# Mutations in a minibinder against an actinomycete ankyrin

The target is ankyrin from Actinomycetes, possibly a single domain of it.

Target sequence: MLADAYEIHLTVLPSPLLAGVVAGCGWKYTRIVLDRGDCPDQPMLTLGARGSLPAARSVASDAAARLASSGLTVTRVKIEGSPEHPAVDGGYFEHHVKLLLAGAPDAVREVAVRHGAHVSRNARRTFPDGRSHRFVTQRCYDVARAEAARRLAALLADLSAFEIVEVEEEFVVVDSNPAVDAGWLS

Starting binder: GIEELIEELRELADRAEEIYDENGDEMSEEQRDQYENMINIAYDALREEGVSAETYKFLIRFIKDVLNQ

Predicted complex (target, then binder):
């Protein structure tokens, strides 16, 4: 029996309360900046849940309620499992490729568009040598895992000229508001 | 006053970032995650308008606790 491990992402609106709430929670905090779109500044909290999908949904619901009771506005809840996760209605494969880039991401963006992917960055900062992390997120809807893996391989091949730091494969089981990414590319 | 708290938080965040920049290669992944999280939280508070004095005091204590471990 595979022990299910889920990753939960909660996106919130920026707020002067956010730093204090997050520090008290002990959850991983990331501020994602999309290249463009209506909501480019996306504070995100990450926590894990082990067990069943209903248990993960309960953990996510409790986390969202805790943030809301603290005065934050939760705009999106995502629950991600392994790429081996059984198919669910509305689920999709999601791949994250972390790159270390010097300079502008124009060439990466061109590759990403060809592969159904989008570029973002961590808002944190540029390294002292002028390089920064960029994230390429590929989503694969309505396909089997083998096809999603083929699409990832094709994306990685076209990204091979860049320094790839990390590759993650996930299956998104719950996504409460995919419109938050609207207008990200093009 | 609140300006003094902001300056103290900034000094602590800068110190945390310096430690991370100098020693991060020698840190465990867990330690790197802890430092990145602490640094991100502190700078977001410094960037955001309307943060309360109570929040600044809490963050100052939070960072000091991490740096003194």
């Amino acid at each position: 029996m595979l022990a299910d491990a889920y990753e939960i992402h909660l996106t919130v609106l920026p707020s002067p309360l956010l730093a204090g709430v997050v520090a008290g929670c002990g959850w991983k905090y990331t501020r994602i900046v999309l290249d463009r779109g209506d909501c480019p500044d996306q504070p995100m909290l990450t926590l894990g849940a082990r067990g069943s999908l209903p248990a993960a949904r309960s953990v996510a619901s409790d986390a969202a309620a805790r943030l809301a009771s603290s005065g934050l506005t939760v705009t999106r809840v995502k629950i991600e499992g392994s790429p081996e996760h059984p198919a669910v209605d509305g689920g999709y494969f999601e791949h994250h490729v972390k790159l270390l880039l010097a300079g502008a991401p124009d060439a990466v963006r061109e590759v990403a568009v060809r592969h159904g992917a989008h570029v973002s960055r961590n808002a944190r900062r540029t390294f002292p040598d002028g390089r920064s992390h960029r994230f390429v997120t590929q989503r694969c809807y309505d396909v089997a895992r083998a096809e999603a893996a083929r699409r990832l391989a094709a994306l990685l091949a076209d990204l091979s000229a860049f320094e790839i730091v990390e590759v993650e494969e996930e299956f998104v089981v719950v996504d409460s508001n995919p419109a938050v990414d609207a207008g990200w590319l093009s | 006053g609140i300006e003094e708290l902001i300056e103290e938080l900034r000094e602590l965040a800068d110190r945390a970032e310096e430690i991370y920049d100098e020693n991060g290669d020698e840190m465990s992944e867990e330690q790197r995650d802890q430092y990145e999280n602490m640094i991100n939280i502190a700078y977001d508070a410094l960037r955001e308008e309307g943060v309360s004095a109570e929040t600044y005091k809490f963050l100052i204590r939070f960072i000091k606790d991490v740096l003194n471990q």

All structures and outcomes here are computed rather than measured, so real binding may differ.

## The hydrophobic patch and its border

Round 1 tests I41V+F58L+L59F, which is predicted to be strongly deleterious. In the starting binder, I41 rests against target A19, V22, A23 and Y29, F58 covers A23 and G24, and L59 meets A19. The mutant cannot be placed reliably on the target. Small target residues offer a shallow surface, so shrinking two side chains while enlarging the third may spoil a close fit.

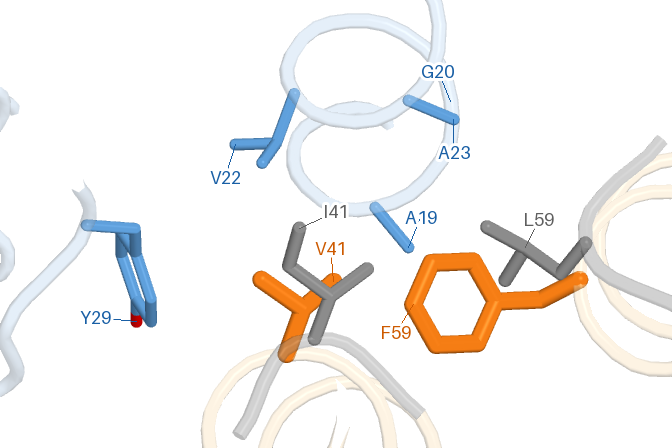
I41V and L59F near target A19, V22, A23 and Y29, with old side chains gray, new ones orange and target residues blue. Only one of the repeated predictions is pictured each time, with dashes for its possible hydrogen bonds; the text counts only contacts that most of the models share.

In round 2, E17N+E49Q+V51A is predicted to be highly deleterious. Binder E17 and E49 only graze target R125 and P16, respectively, whereas V51 sits against P16. The model finds no dependable binding mode for the mutant. Lost nonpolar cover on the proline is one possible cause.

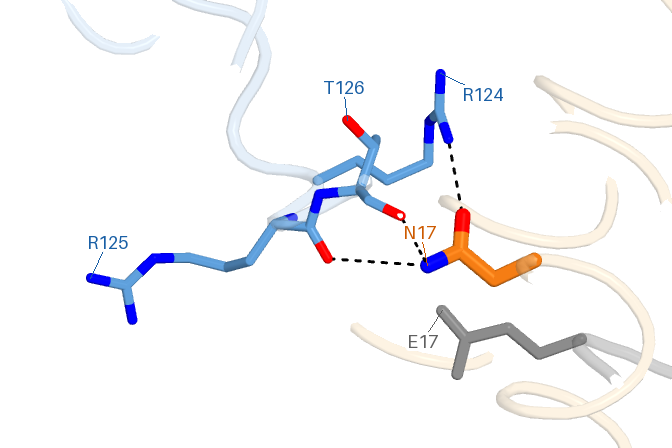
E17N beside target R124, R125 and T126.

Round 3 introduces G50N+L59K, with a strongly deleterious predicted effect. The binder's position again becomes uncertain. Lysine puts a charge where L59 meets the methyl group of target A19, and replacing G50, at the edge of target P16, may strain the binder's loop.

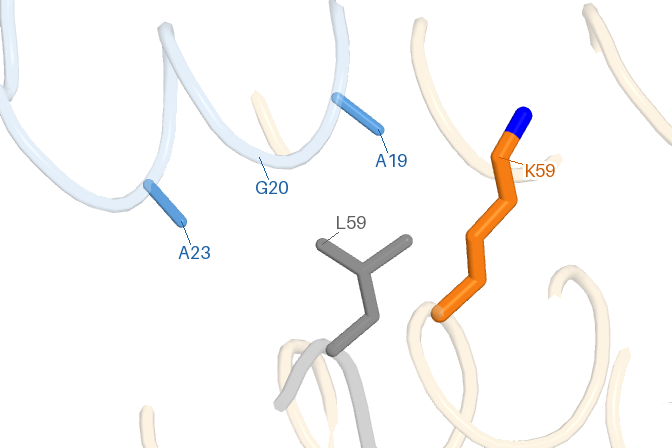
L59K near target A19, G20 and A23.

## The arginine loop and neighboring contacts

E17N+D21N+R47Y, in round 4, is predicted to be beneficial and becomes the working design. Binder N17 hydrogen-bonds to target R125 and the T126 backbone. N21 trades the aspartate's salt bridge with R125 for a hydrogen bond and lies against target P128. Binder R47 sits close to the like charge of target R31, whereas Y47 leans on target R124, which also gains a salt bridge with binder D44. Relief of repulsion plausibly helps, though no mutation is isolated. E17N also appears in round 2, so its company evidently matters.

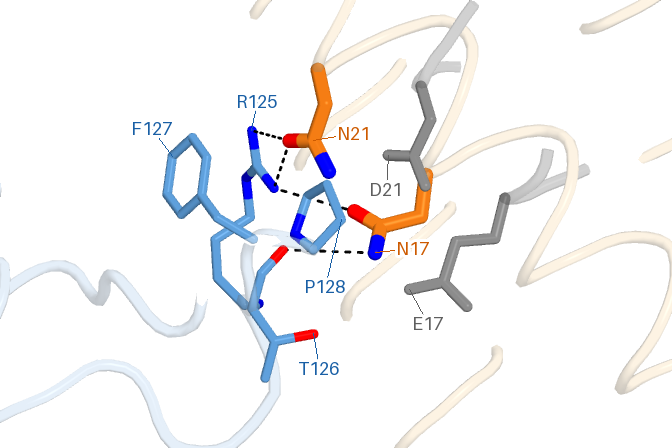
D21N and E17N beside target R125, T126, F127 and P128.

For round 5, N17S+N37Q+I39V, the prediction is strongly deleterious. Binder S17 loses the bonds to target R125 and T126, and V39 loses a faint contact with R124. Q37 keeps the asparagine's bonds to the backbone of target W27 and Y29, but binder N40 loses its own to Y29. New links from binder Y20 and E36 to R125 apparently do not compensate.

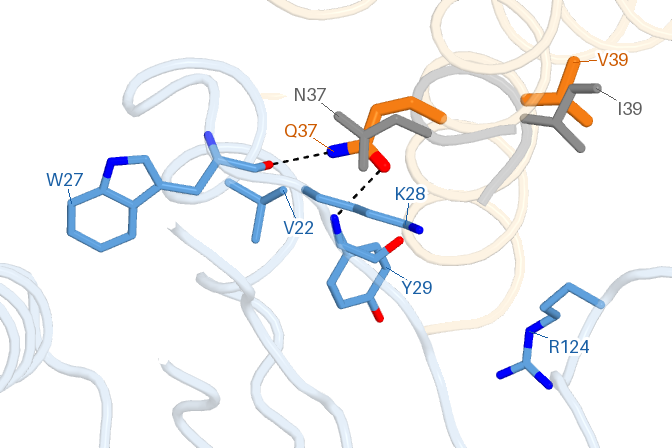
N37Q and I39V with target W27, K28, Y29 and R124.

Round 6 pairs D33S+T55I and is predicted to be markedly deleterious. Binder S33 gives up a marginal contact with target K28, while I55 brushes P16 and L17 as well as the G20 that threonine reaches. Binder N40 and D44 both lose their hold on target R124. That loss may matter, but the local changes do not explain it.

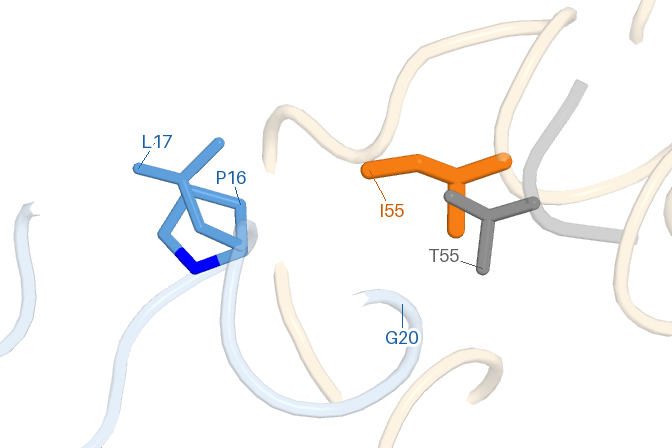
T55I near target P16, L17 and G20.

## The interface rim

In round 7, Y20L+E49P is predicted to be beneficial, and both mutations are carried forward. Binder L20 lies against target R125 as the tyrosine does, and P49 is as peripheral to target P16 as the glutamate. The contacts offer no explanation, although proline may stiffen the binder's loop.

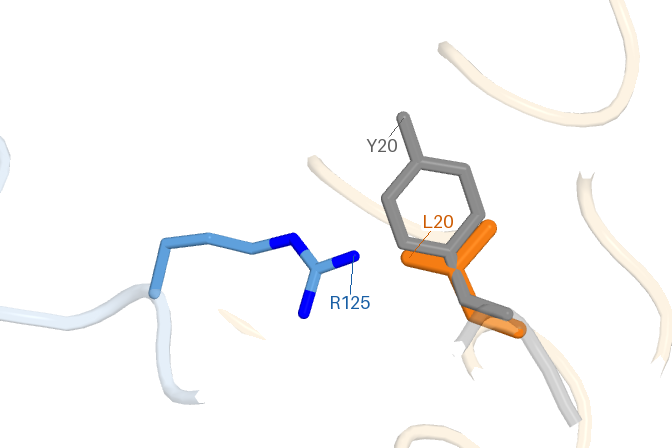
Y20L beside target R125.

Round 8 adds E7R+Q31L+F62K, a set predicted to be beneficial that joins the working design. Binder positions 7 and 31 make no lasting target contact before or after, and K62 only skims target A23, which the phenylalanine covers. An aromatic ring therefore seems dispensable here. The gain may arise within the binder, since the contacts do not account for it.

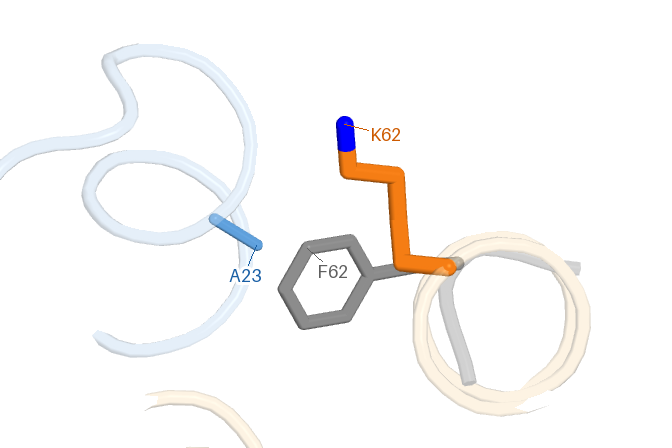
F62K next to target A23.

## The central helix and target Y29

N17L+I41M+D44S is predicted to be strongly deleterious in round 9. Binder L17 cannot hydrogen-bond to target R125, and M41 loses the isoleucine's contact with A19. S44 still bonds to target Y29 but lacks the charge for the aspartate's salt bridges with R31 and R124. Any of these losses could contribute, despite a new contact between binder E48 and target P14.

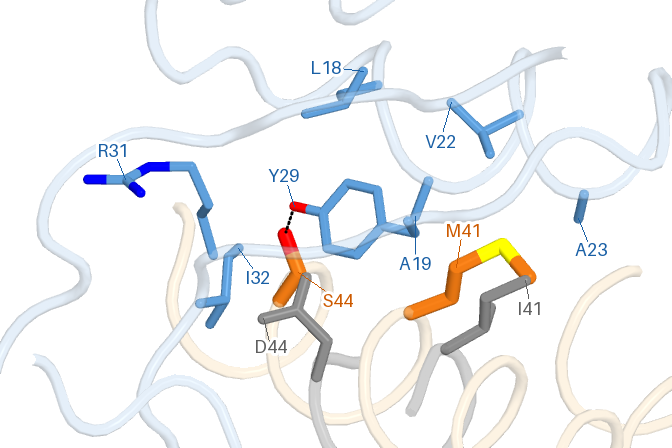
I41M and D44S among target A19, V22, A23, Y29 and R31.

Round 10, N40Q+I41M+K62N, also has a large deleterious effect in the prediction. Binder Q40 keeps its bond to the target Y29 backbone and adds one to N122, while N62 remains marginal at A23. Binder D33 and E36 gain salt bridges with target K28. However, M41 again misses target A19, and binder Y43 leaves R124. Added polar contacts seem unable to offset the poorer packing.

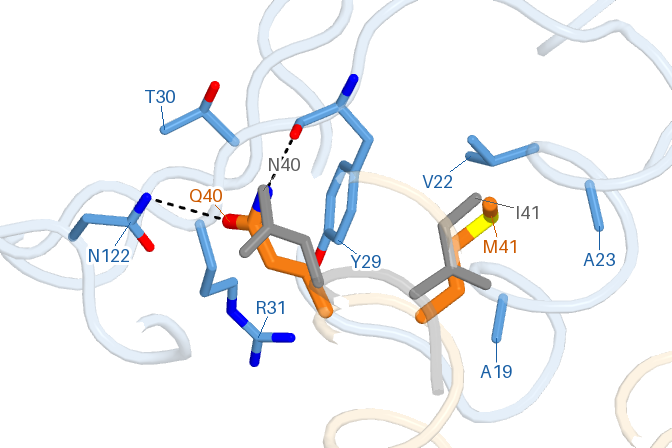
N40Q and I41M near target A19, A23, Y29 and N122.

With E18R+D44E+E48M, round 11 is predicted to be neutral, and the working design is unchanged. Binder position 18 stays clear of the target. E44 preserves the bond to target Y29 and the salt bridges with R31 and R124, and reaches L18. M48 gives up the glutamate's salt bridge with R31 but extends its packing from S15 and P16 to P14. A carboxylate thus appears more important at binder position 44 than at 48.

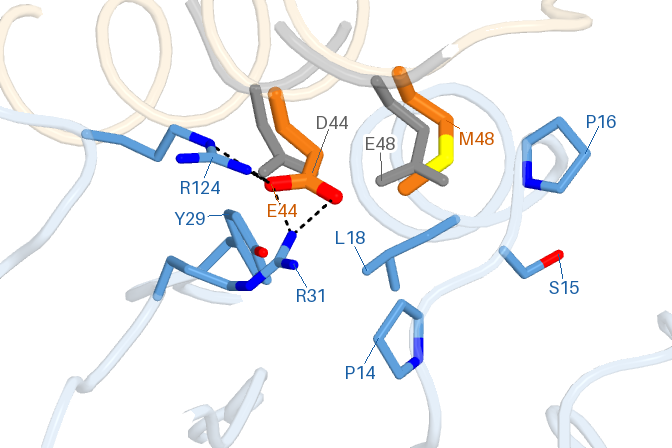
D44E and E48M with target P14, P16, Y29, R31 and R124.

Round 12 brings N17K+N37F+E48T, predicted to be highly deleterious. Binder K17 leaves target R125, whose charge it shares, and T48 loses the salt bridge with R31. F37 meets target V22 but cannot replace the amide's bonds to the W27 and Y29 backbone. The binder shifts, also separating its N21 from target R125, I41 from A23 and Y43 from R124.

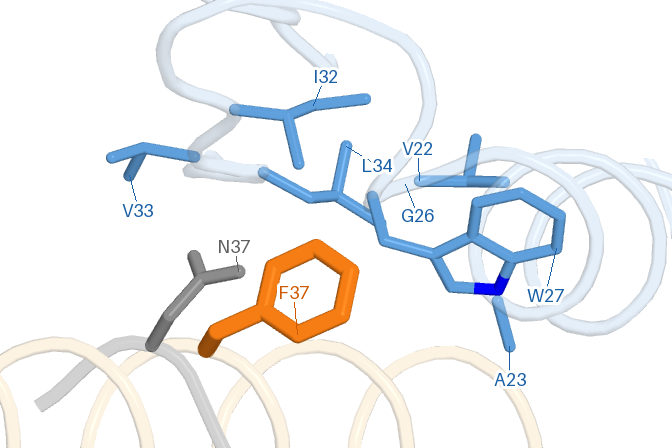
N37F near target V22, A23 and W27.

The prediction for N17D+I39E+D44W, in round 13, is strongly deleterious. Binder D17 loses the bond to target R125 and, like E39, only grazes R124. W44 spreads over target P14, L18, Y29, P40 and P43 but forfeits the aspartate's hydrogen bond and salt bridges, while binder Y47 comes away from R124. A broader nonpolar contact appears a poor substitute for charge pairing here.

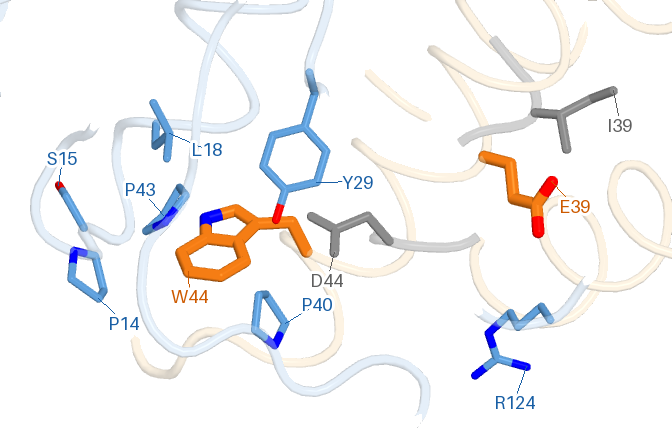
D44W and I39E with target P14, L18, Y29, P40, P43 and R124.

In round 14, L20F+N37S+L59Y is predicted to be strongly deleterious. Binder F20 stays against target R125, but the shorter S37 keeps only the Y29 backbone bond, losing W27 and K28. Y59 adds bonds to the backbone of target A19 and A23, and binder T55 reaches A19, yet binder I41 loses A23 and F58 loses G24. The bulkier ring may displace its neighbors from the shallow patch.

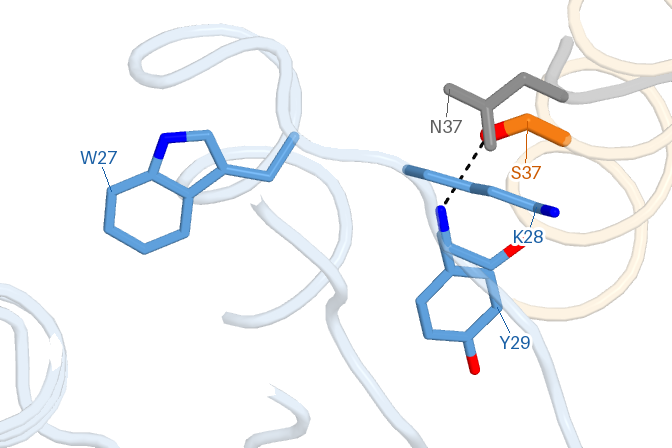
N37S beside target W27, K28 and Y29.

## The surface around target P16 and L18

Round 15 tests I39Q+V51H+K62R, which is predicted to be markedly deleterious. Binder Q39, H51 and R62 gain hydrogen bonds to the backbone of target R124, P16 and A23, respectively. Meanwhile binder N17 loses its bond to R125, and E48 lifts off S15 and P16. The new bonds may come at the cost of the established fit.

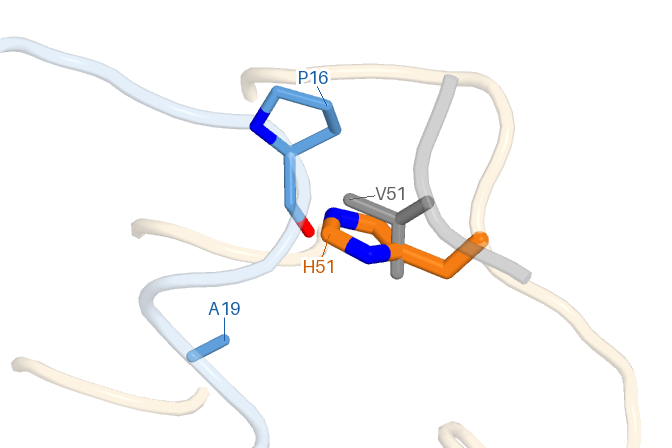
V51H near target P16 and A19.

D44M+V51S, in round 16, has a strongly deleterious predicted effect. Binder M44 lies against target L18, A19 and Y29 but makes none of the aspartate's polar interactions. S51 retains little of the valine's contact with target P16, and binder N17 loses R125. The result fits a preference for an acid at position 44, although the second mutation may share the blame.

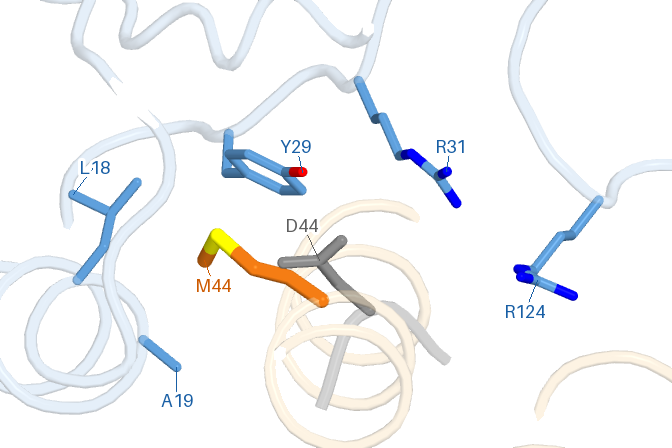
D44M among target L18, A19, Y29, R31 and R124.

## What the predictions favor

The best design combines rounds 4, 7 and 8, carrying E7R+E17N+Y20L+D21N+Q31L+R47Y+E49P+F62K. It is predicted to be far better than the starting binder, with a confidently modelled interface.

Final binder: GIEELIRELRELADRANEILNENGDEMSEELRDQYENMINIAYDALYEPGVSAETYKFLIRKIKDVLNQ

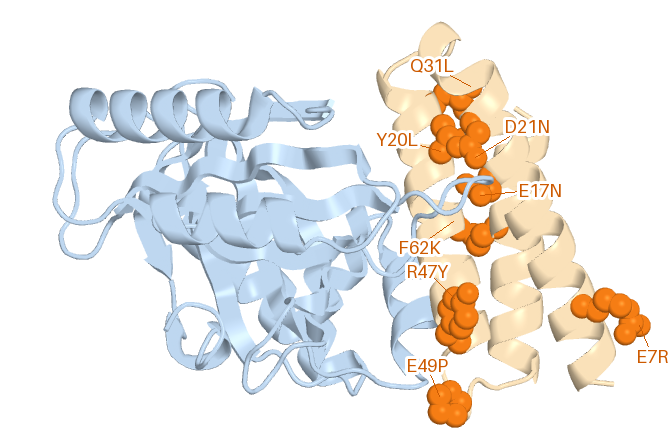
The final complex, with the target pale blue, the binder pale orange and side chains that differ from the start as orange spheres.

Because every round combines mutations, preferences at single positions are inferences. The predictions favor closely fitting nonpolar side chains on the target's shallow patch: binder I41 across A19, V22, A23 and Y29, with F58 on A23 and G24, L59 on A19 and V51 on P16. Beside these, binder N37 and N40 supply amides for the target's exposed backbone at W27 and Y29.

The target's arginines call for an acid at binder position 44, aspartate or glutamate, that pairs with R31 and R124 and bonds to Y29. Binder Y43 and Y47 flank R124, while N17 and N21 hydrogen-bond to R125 and L20 rests against it. Position 48 appears to accept glutamate or methionine over target S15 and P16.

The predictions argue against an uncharged residue at binder position 44, replacing N17 or N37, resizing the nonpolar residues on the patch, and probably placing positive charge near target R31. Extra hydrogen bonds are not favored when they come with the loss of these core contacts.